Designing a nanobody against a DUF3572 domain-containing protein

An arginine on one of its helices is the most distinctive residue of this site on the target, a DUF3572 domain-containing protein. Its long side chain offers a charged tip and a hydrocarbon stem, beside a surface of leucine, methionine, valine and alanine. All structures and effects on binding described here are computed, and none has been measured.

The target sequence, which may be one domain of the protein: MRQDEAEVIGVQALGWIAAKDDLLDVFMGSSGVGLDMMRENAQDPEFLASVLDFLCLDDAWVTEFCESHDLPTDRPMRARQALPGGQQVHWT

The starting nanobody: QVQLVESGGGLVQPGRSLRLSCAASGYTYDYIEMAWYRQAPGKQRELVASIFIGDLTDYADSVKGRFTISRDNGKNTVYLQMNSLKPEDTAVYYCNVGYGAYWGQGTQVTVSS

The predicted pose of the binder on its target:
Amino acid sequence: MRQDEAEVIGVQALGWIAAKDDLLDVFMGSSGVGLDMMRENAQDPEFLASVLDFLCLDDAWVTEFCESHDLPTDRPMRARQALPGGQQVHWT
Amino acid sequence: QVQLVESGGGLVQPGRSLRLSCAASGYTYDYIEMAWYRQAPGKQRELVASIFIGDLTDYADSVKGRFTISRDNGKNTVYLQMNSLKPEDTAVYYCNVGYGAYWGQGTQVTVSS
Repeated sequence: MRQDEAEVIGVQALGWIAAKDDLLDVFMGSSGVGLDMMRENAQDPEFLASVLDFLCLDDAWVTEFCESHDLPTDRPMRARQALPGGQQVHWT
Repeated sequence: QVQLVESGGGLVQPGRSLRLSCAASGYTYDYIEMAWYRQAPGKQRELVASIFIGDLTDYADSVKGRFTISRDNGKNTVYLQMNSLKPEDTAVYYCNVGYGAYWGQGTQVTVSS
């Protein structure tokens, strides 16, 4: 998956989170990011990676997001891997 | 497939108004950012106005106080109300969603005395 494809999926995921009444608040609270900071960073691949990390915390969220966007359920994780930090070597 | 269809362009006299519309289709309505850009002949495409979730808006300095961006309650249509039009507003106006991910074909606005 190309990074520009992954960024589109990241923006879609942010939009899906924002459309859920309480989920946007949970994301902002857990990340410390408010609406102004989201607006400033919404094109930043590192920020979009954090959005996909948040989405992937819950399999039900991933499933519902993918159903609403006609995506295979592995697509959010593959997009995460194409964004910064997705390809890093881990010592643990 | 996302499709964007602009409408509302045309030829108008200076000082008049136009209202542009952009209908987005092809996904669940969840766009966090929708925007209008314009491109005059021989110039780079420039941001005119944007609207973000929570109704956060931003405007180019050249249009502040004259143009208003809005979206409908369904959030699949974005509007640009253009008041007090000037000849320098003449351009092709493009709808954009997803921070450059999807673009419309453009609608011509011509302001001529």

Numbering is sequential along each chain and follows no antibody scheme. At the start, binder Phe52 and Leu56 of CDR2 both lean on that arginine, Arg39, while binder Ile53 meets target Ala18, Leu24 and Leu35. CDR1 lies against the helix around target Gly15, and CDR3 reaches the loop at target Ala42 and Gln43. Each candidate makes replacements in the best nanobody so far, the parent, and is judged against it.

The first candidate is L56D in CDR2, where the leucine rests against target Leu35, Asp36 and Arg39. Predicted affinity falls. The nanobody no longer settles into a reliable pose, so there are no new contacts to read. An aspartate plausibly gives up hydrophobic contact while bringing a negative charge close to target Asp36.

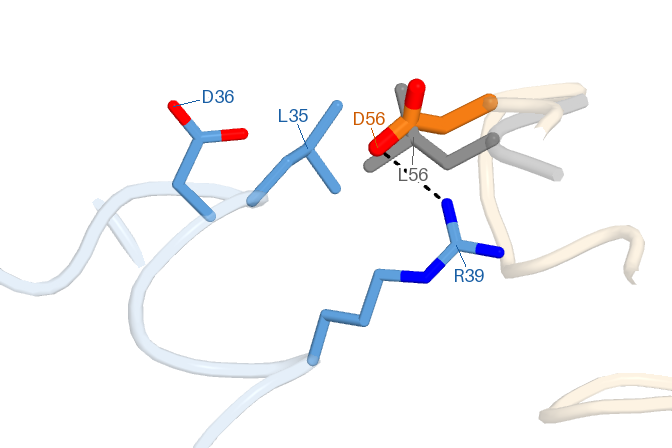
L56D beside target Leu35, Asp36 and Arg39, with the old side chain in gray, the new one in orange and target residues in blue. The close-ups each come from a single predicted structure, whose polar contacts are dashed; the text counts only contacts that most of the models share.

L56R puts the opposite charge in place of the same leucine, next to target Leu35, Asp36 and Arg39. This is also predicted to be damaging, and the binding geometry is again uncertain. Repulsion from target Arg39 may contribute, but since neither charge works, loss of the leucine's nonpolar surface is the simpler inference.

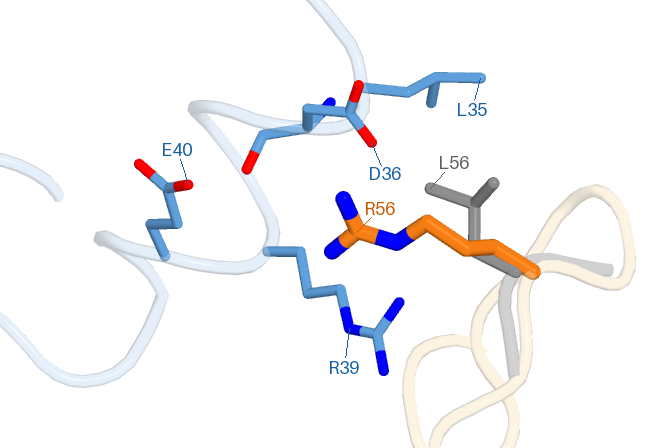
L56R laid onto the parent's pose, with target Leu35, Asp36, Arg39 and Glu40.

With L56S, a small neutral side chain replaces the leucine that spans those same target residues. Predicted affinity falls, and no dependable pose emerges. Charge cannot then be the whole explanation, and the position appears to need hydrophobic bulk against target Leu35 and the stem of Arg39.

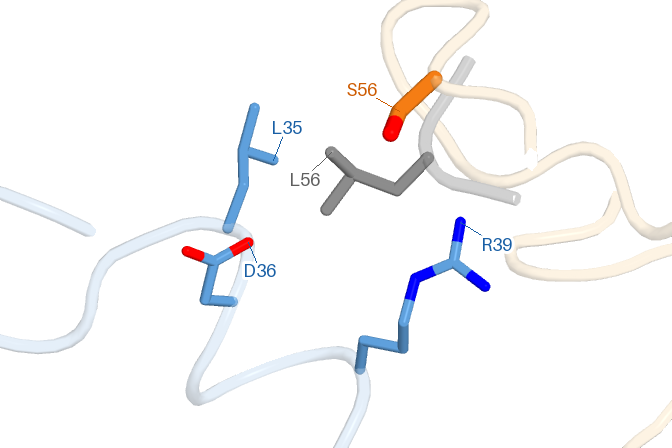
L56S with target Leu35, Asp36 and Arg39.

In CDR3, Y99S replaces the tyrosine that lies on target Ala42 and Gln43. The replacement is predicted to be damaging, so the starting design remains the parent. This complex cannot be placed with confidence either, which suggests that the broad ring gives support on the target loop that serine is too short to supply.

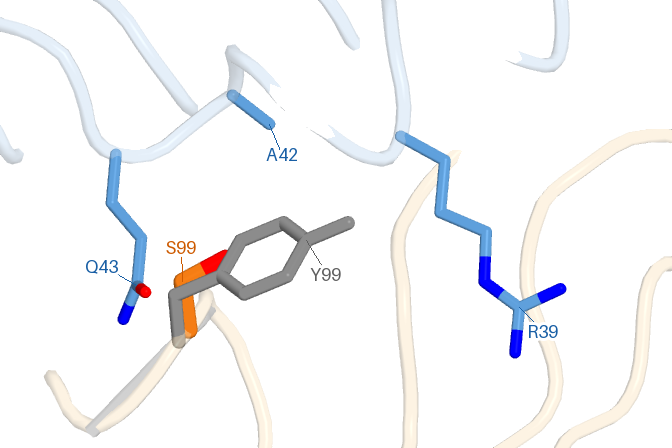
Y99S superimposed on the parent's pose, with target Arg39, Ala42 and Gln43.

I32V trims one carbon from a CDR1 residue that touches target Val11, Leu14 and Gly15. Predicted affinity rises, and this candidate becomes the parent. Valine keeps the contacts with Val11 and Leu14 but leaves Gly15. Elsewhere, binder Tyr27 reaches target His69, and binder Ile53 loses target Leu24. The smaller side chain probably lets the loop seat a little differently against the helix while remaining hydrophobic.

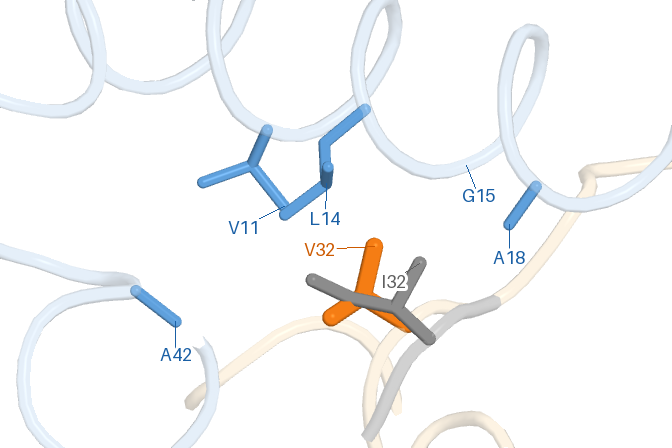
I32V with target Val11, Leu14, Gly15, Ala18 and Ala42.

D30Y/G98E alters CDR1 and CDR3 together. In the parent, Asp30 touches target Gly15 and Ala19, while Gly98 has no lasting contact. The pair is predicted to be advantageous, and both replacements are carried forward. Tyr30 rests on target Ala19 and Glu98 on target Val11. Binder Ala101 also meets target Val8, and binder Tyr102 forms a hydrogen bond to target Gln12. Closer engagement of CDR3 is a possible reason, though this comparison cannot divide the credit between the replacements.

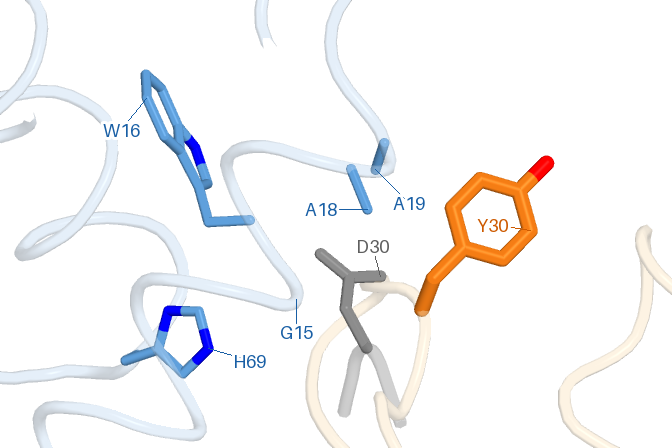
D30Y with target Gly15, Trp16, Ala18, Ala19 and His69.

V32I/E98M restores isoleucine where valine touches target Val11 and Leu14, and puts methionine where glutamate touches Val11. Predicted affinity falls, and the parent stays. Ile32 has the same partners as the valine and Met98 adds target Gln12, but binder Ala101 loses target Val8 and the hydrogen bond from binder Tyr102 disappears. Either replacement could be disturbing how CDR3 lies along the helix.

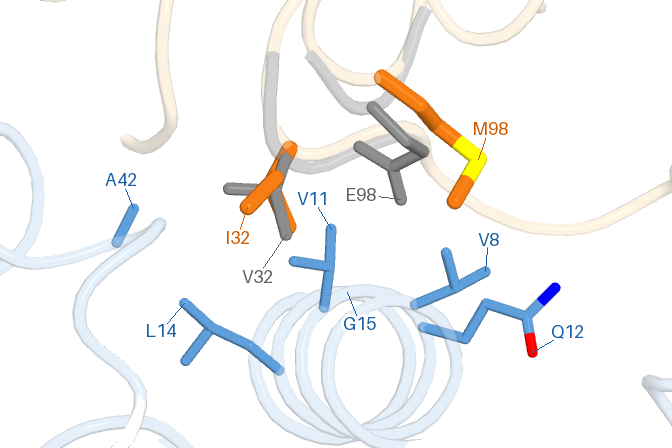
V32I/E98M with target Val8, Val11, Gln12 and Leu14.

V32I/E98G returns both positions to their starting residues, removing the valine from target Val11 and Leu14 and the glutamate from Val11. The combination is predicted to be damaging. Ile32 now touches only Leu14, Gly98 has no stable partner, and binder Ala101 again leaves target Val8. Poorer coverage of Val11 is a reasonable explanation, although the two reversions are not separated here.

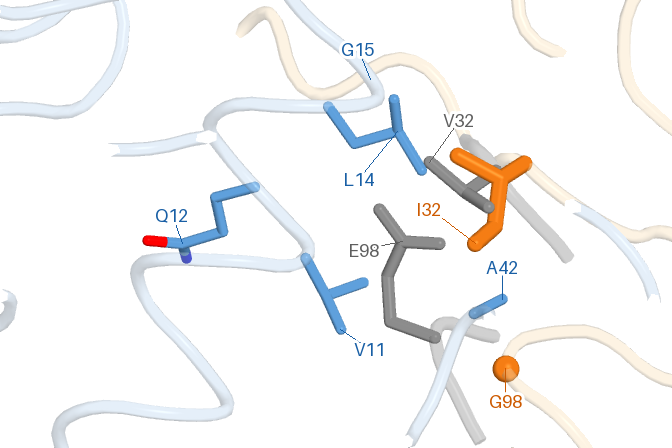
V32I/E98G with target Val11, Gln12, Leu14 and Gly15.

Y29V/L56T replaces a CDR1 tyrosine lying against target His69 and the CDR2 leucine, which in this parent touches target Leu35 and Arg39. Here too, predicted affinity falls. Val29 still reaches His69, but Thr56 keeps only Arg39. Binder Ile53 also loses target Leu35, and binder Ala101 loses target Val8. The uncovering of Leu35 fits the other results at position 56, though the missing ring at position 29 may share the blame.

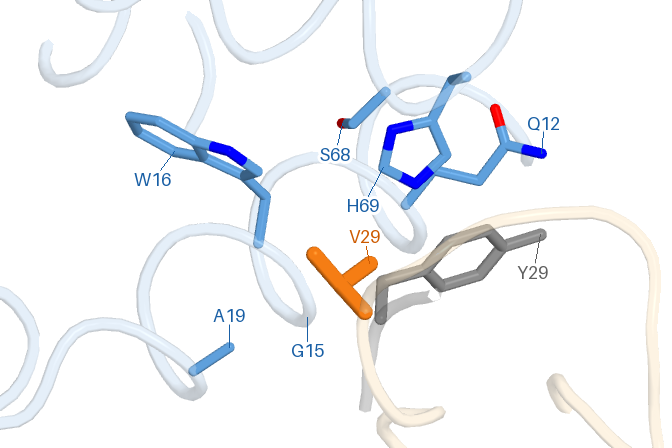
Y29V with target Gln12, Trp16, Ser68 and His69 among its neighbours.

Y27L exchanges the CDR1 ring that spreads over target Ser68, His69 and Asp70 for a leucine. It is predicted to be tolerated, with no clear gain, and the parent is retained. Leu27 touches only His69, while binder Tyr30 gains target Gly15 and binder Ala101 loses target Val8. The wider reach of the tyrosine apparently adds little.

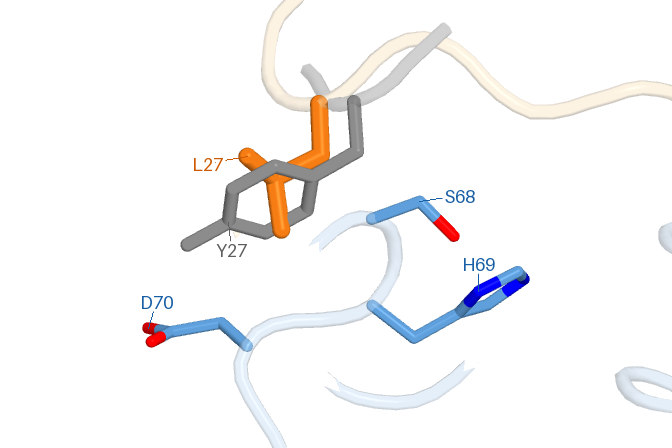
Y27L with target Ser68, His69 and Asp70.

Also in CDR1, Y30N/E33Y replaces the tyrosine on target Ala19 and a glutamate with no persistent target contact. Predicted affinity is essentially unchanged, and neither replacement is kept. Asn30 only grazes target Gly15 and Ala19, and Tyr33 finds no steady partner. Unless opposing effects cancel, position 30 does not seem to require an aromatic ring.

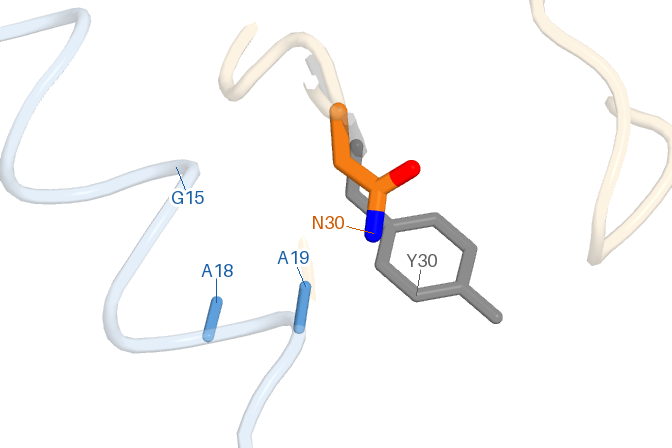
Y30N with target Gly15, Ala18 and Ala19.

G54R adds a long, positively charged side chain to CDR2, where glycine just brushes target Leu35. The replacement is predicted to be advantageous and enters the parent. Arg54 forms salt bridges with target Asp21 and Asp25, donates a hydrogen bond to the Asp21 backbone, and lies against target Leu24 and Leu35. Arginine probably suits this patch because its stem can cover the leucines while its tip reaches the acids. Binder Tyr30 also gains target Gly15. These gains evidently outweigh the loss of binder Tyr27 from target His69, of binder Ala101 from target Val8, and of the hydrogen bond between binder Tyr102 and target Gln12.

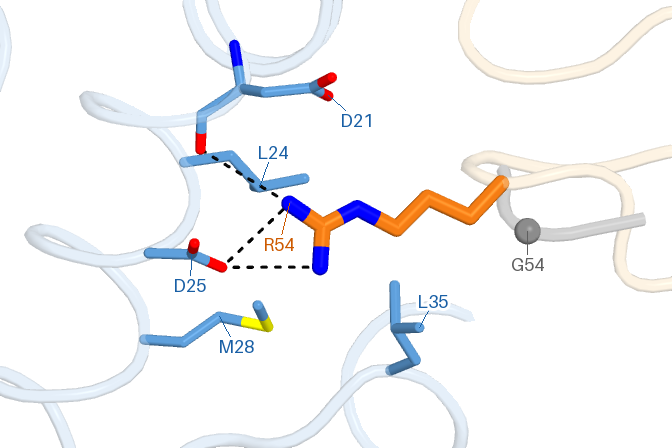
G54R with target Asp21, Leu24, Asp25, Met28 and Leu35.

V32N/F52Y changes the valine on target Val11 and Leu14 together with the phenylalanine on target Met38, Arg39 and Ala42. Predicted affinity falls steeply, and no trustworthy pose remains. Both replacements bring polar groups into largely nonpolar contacts, where they may shed water without finding a hydrogen bond partner. Either or both could be responsible.

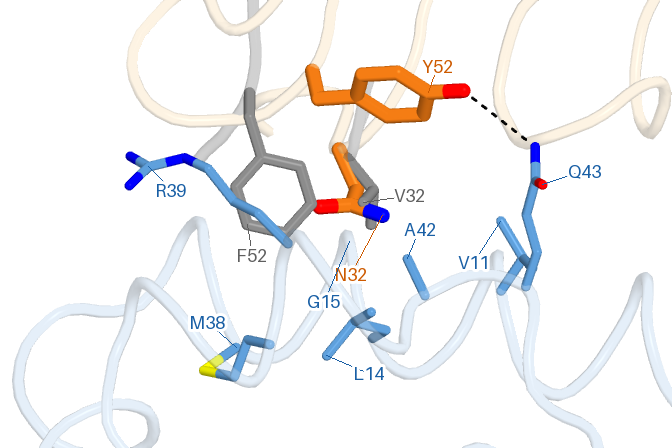
V32N/F52Y with target Val11, Leu14, Met38, Arg39 and Ala42.

E33L/E98L turns two binder glutamates into leucines. Glu33 has no regular partner on the target, and Glu98 touches target Val11. The candidate is predicted to be damaging and is set aside. Leu33 remains unengaged and Leu98 keeps Val11. In CDR2, Ile53 trades target Leu14 for Leu24 and Phe52 loses target Ala42, hinting at a less favorable seating of the whole interface.

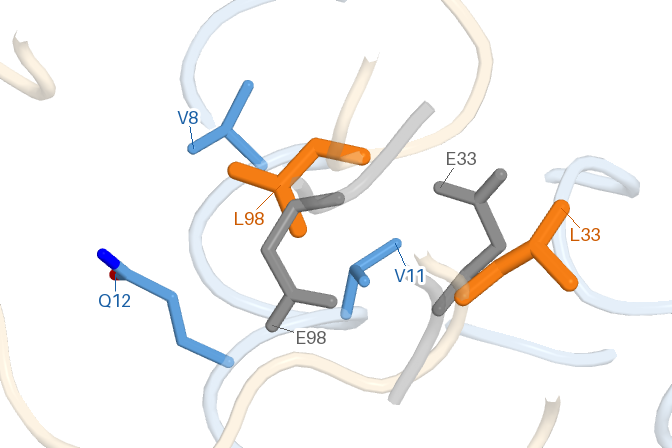
E33L/E98L with target Val8, Val11 and Gln12.

E98L alone replaces the glutamate on target Val11 and leaves binder Glu33 in place. Predicted affinity falls again, so this replacement is harmful by itself in the model. Leu98 touches both Val11 and Gln12 of the target, and the contacts do not explain the loss. A preference for a polar or charged tip would fit the methionine and glycine candidates too, but that is conjecture.

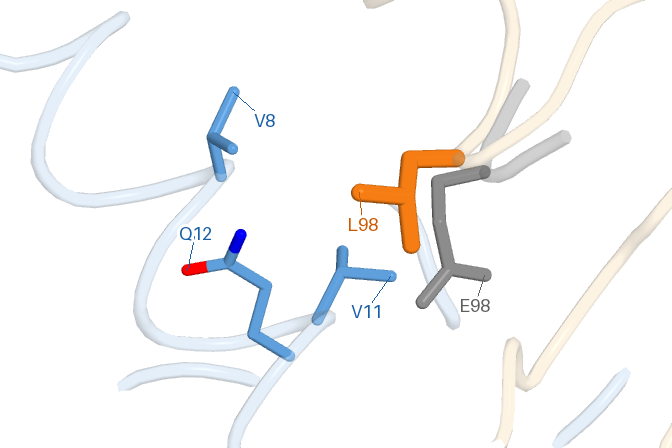
E98L with target Val8, Val11 and Gln12.

Y27T/T28S shortens adjacent CDR1 residues. In this parent, Tyr27 lies against target Asp70 and hydrogen bonds to it, while Thr28 has no sustained contact. Predicted affinity rises, and both replacements are kept. Neither Thr27 nor Ser28 steadily touches the target, so direct contacts cannot account for the gain. An effect on the conformation of the loop is possible.

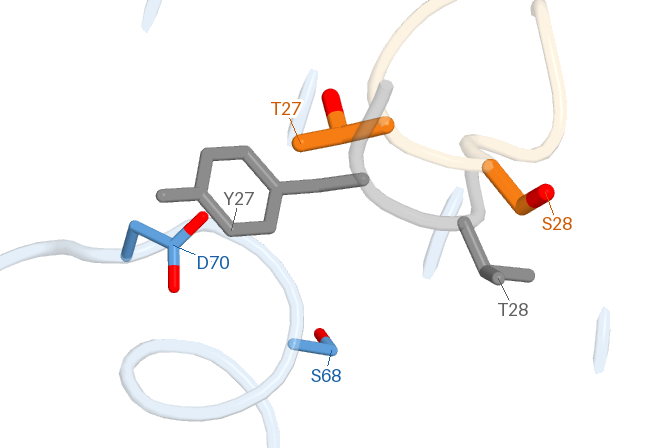
Y27T/T28S with target Ser68 and Asp70.

Y29K/I53L replaces the tyrosine on target His69 and the isoleucine on target Leu14, Ala18 and Leu35. Together they are predicted to be damaging, and the parent stands. Lys29 makes no stable contact, and Leu53 keeps Leu14 and Ala18 but loses Leu35. Binder Arg54 gives up its salt bridge and hydrogen bond to target Asp21, and binder Leu56 leaves target Asp36. New contacts of binder Thr27 with target His69 and binder Glu98 with target Val11 do not compensate. Different branching at position 53 may shift CDR2, although losing the ring at 29 could matter as much.

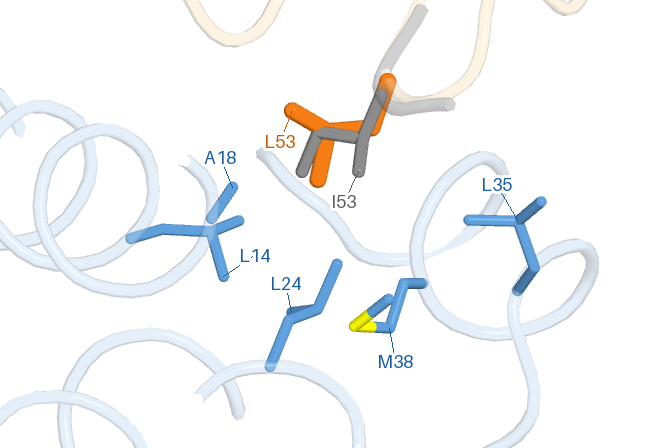
I53L with target Leu14, Ala18, Leu24, Leu35 and Met38.

The best design overall carries Y27T/T28S/D30Y/I32V/G54R/G98E. It is predicted to bind far better than the start, and its interface is modelled with moderate confidence.

Its sequence: QVQLVESGGGLVQPGRSLRLSCAASGTSYYYVEMAWYRQAPGKQRELVASIFIRDLTDYADSVKGRFTISRDNGKNTVYLQMNSLKPEDTAVYYCNVEYGAYWGQGTQVTVSS

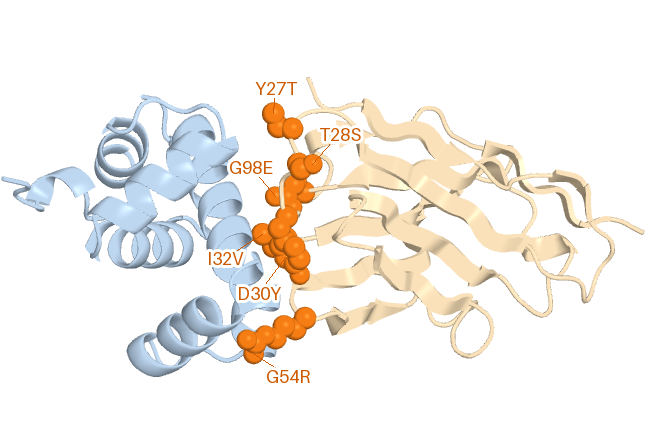
The final complex, with the target in pale blue, the binder in pale orange and side chains that differ from the start as orange spheres.

Against this target, the predictions favor a hydrophobic CDR2 with a well-placed positive charge. Binder Phe52 covers target Met38, Arg39 and Ala42, binder Ile53 covers target Leu14, Ala18 and Leu35, and binder Leu56 covers target Leu35, Asp36 and Arg39. The backbone of binder Thr57 also hydrogen bonds to Arg39. An arginine at binder position 54 extends the interface across target Leu24 to Asp21 and Asp25.

Around that core, they favor a small nonpolar valine at binder position 32 against target Val11 and Leu14, and a tyrosine at 99 against target Ala42 and Gln43. Glutamate is preferred to leucine at 98, even though it is not a steady contact in the final model. Binder Tyr29 on target His69 seems worth keeping, but was only replaced alongside other residues. Positions 27 and 30 appear more permissive, and small polar residues at 27 and 28 do well together. The predictions argue against charged or small polar residues at 56, serine at 99, and adding polar groups at 32 and 52 together.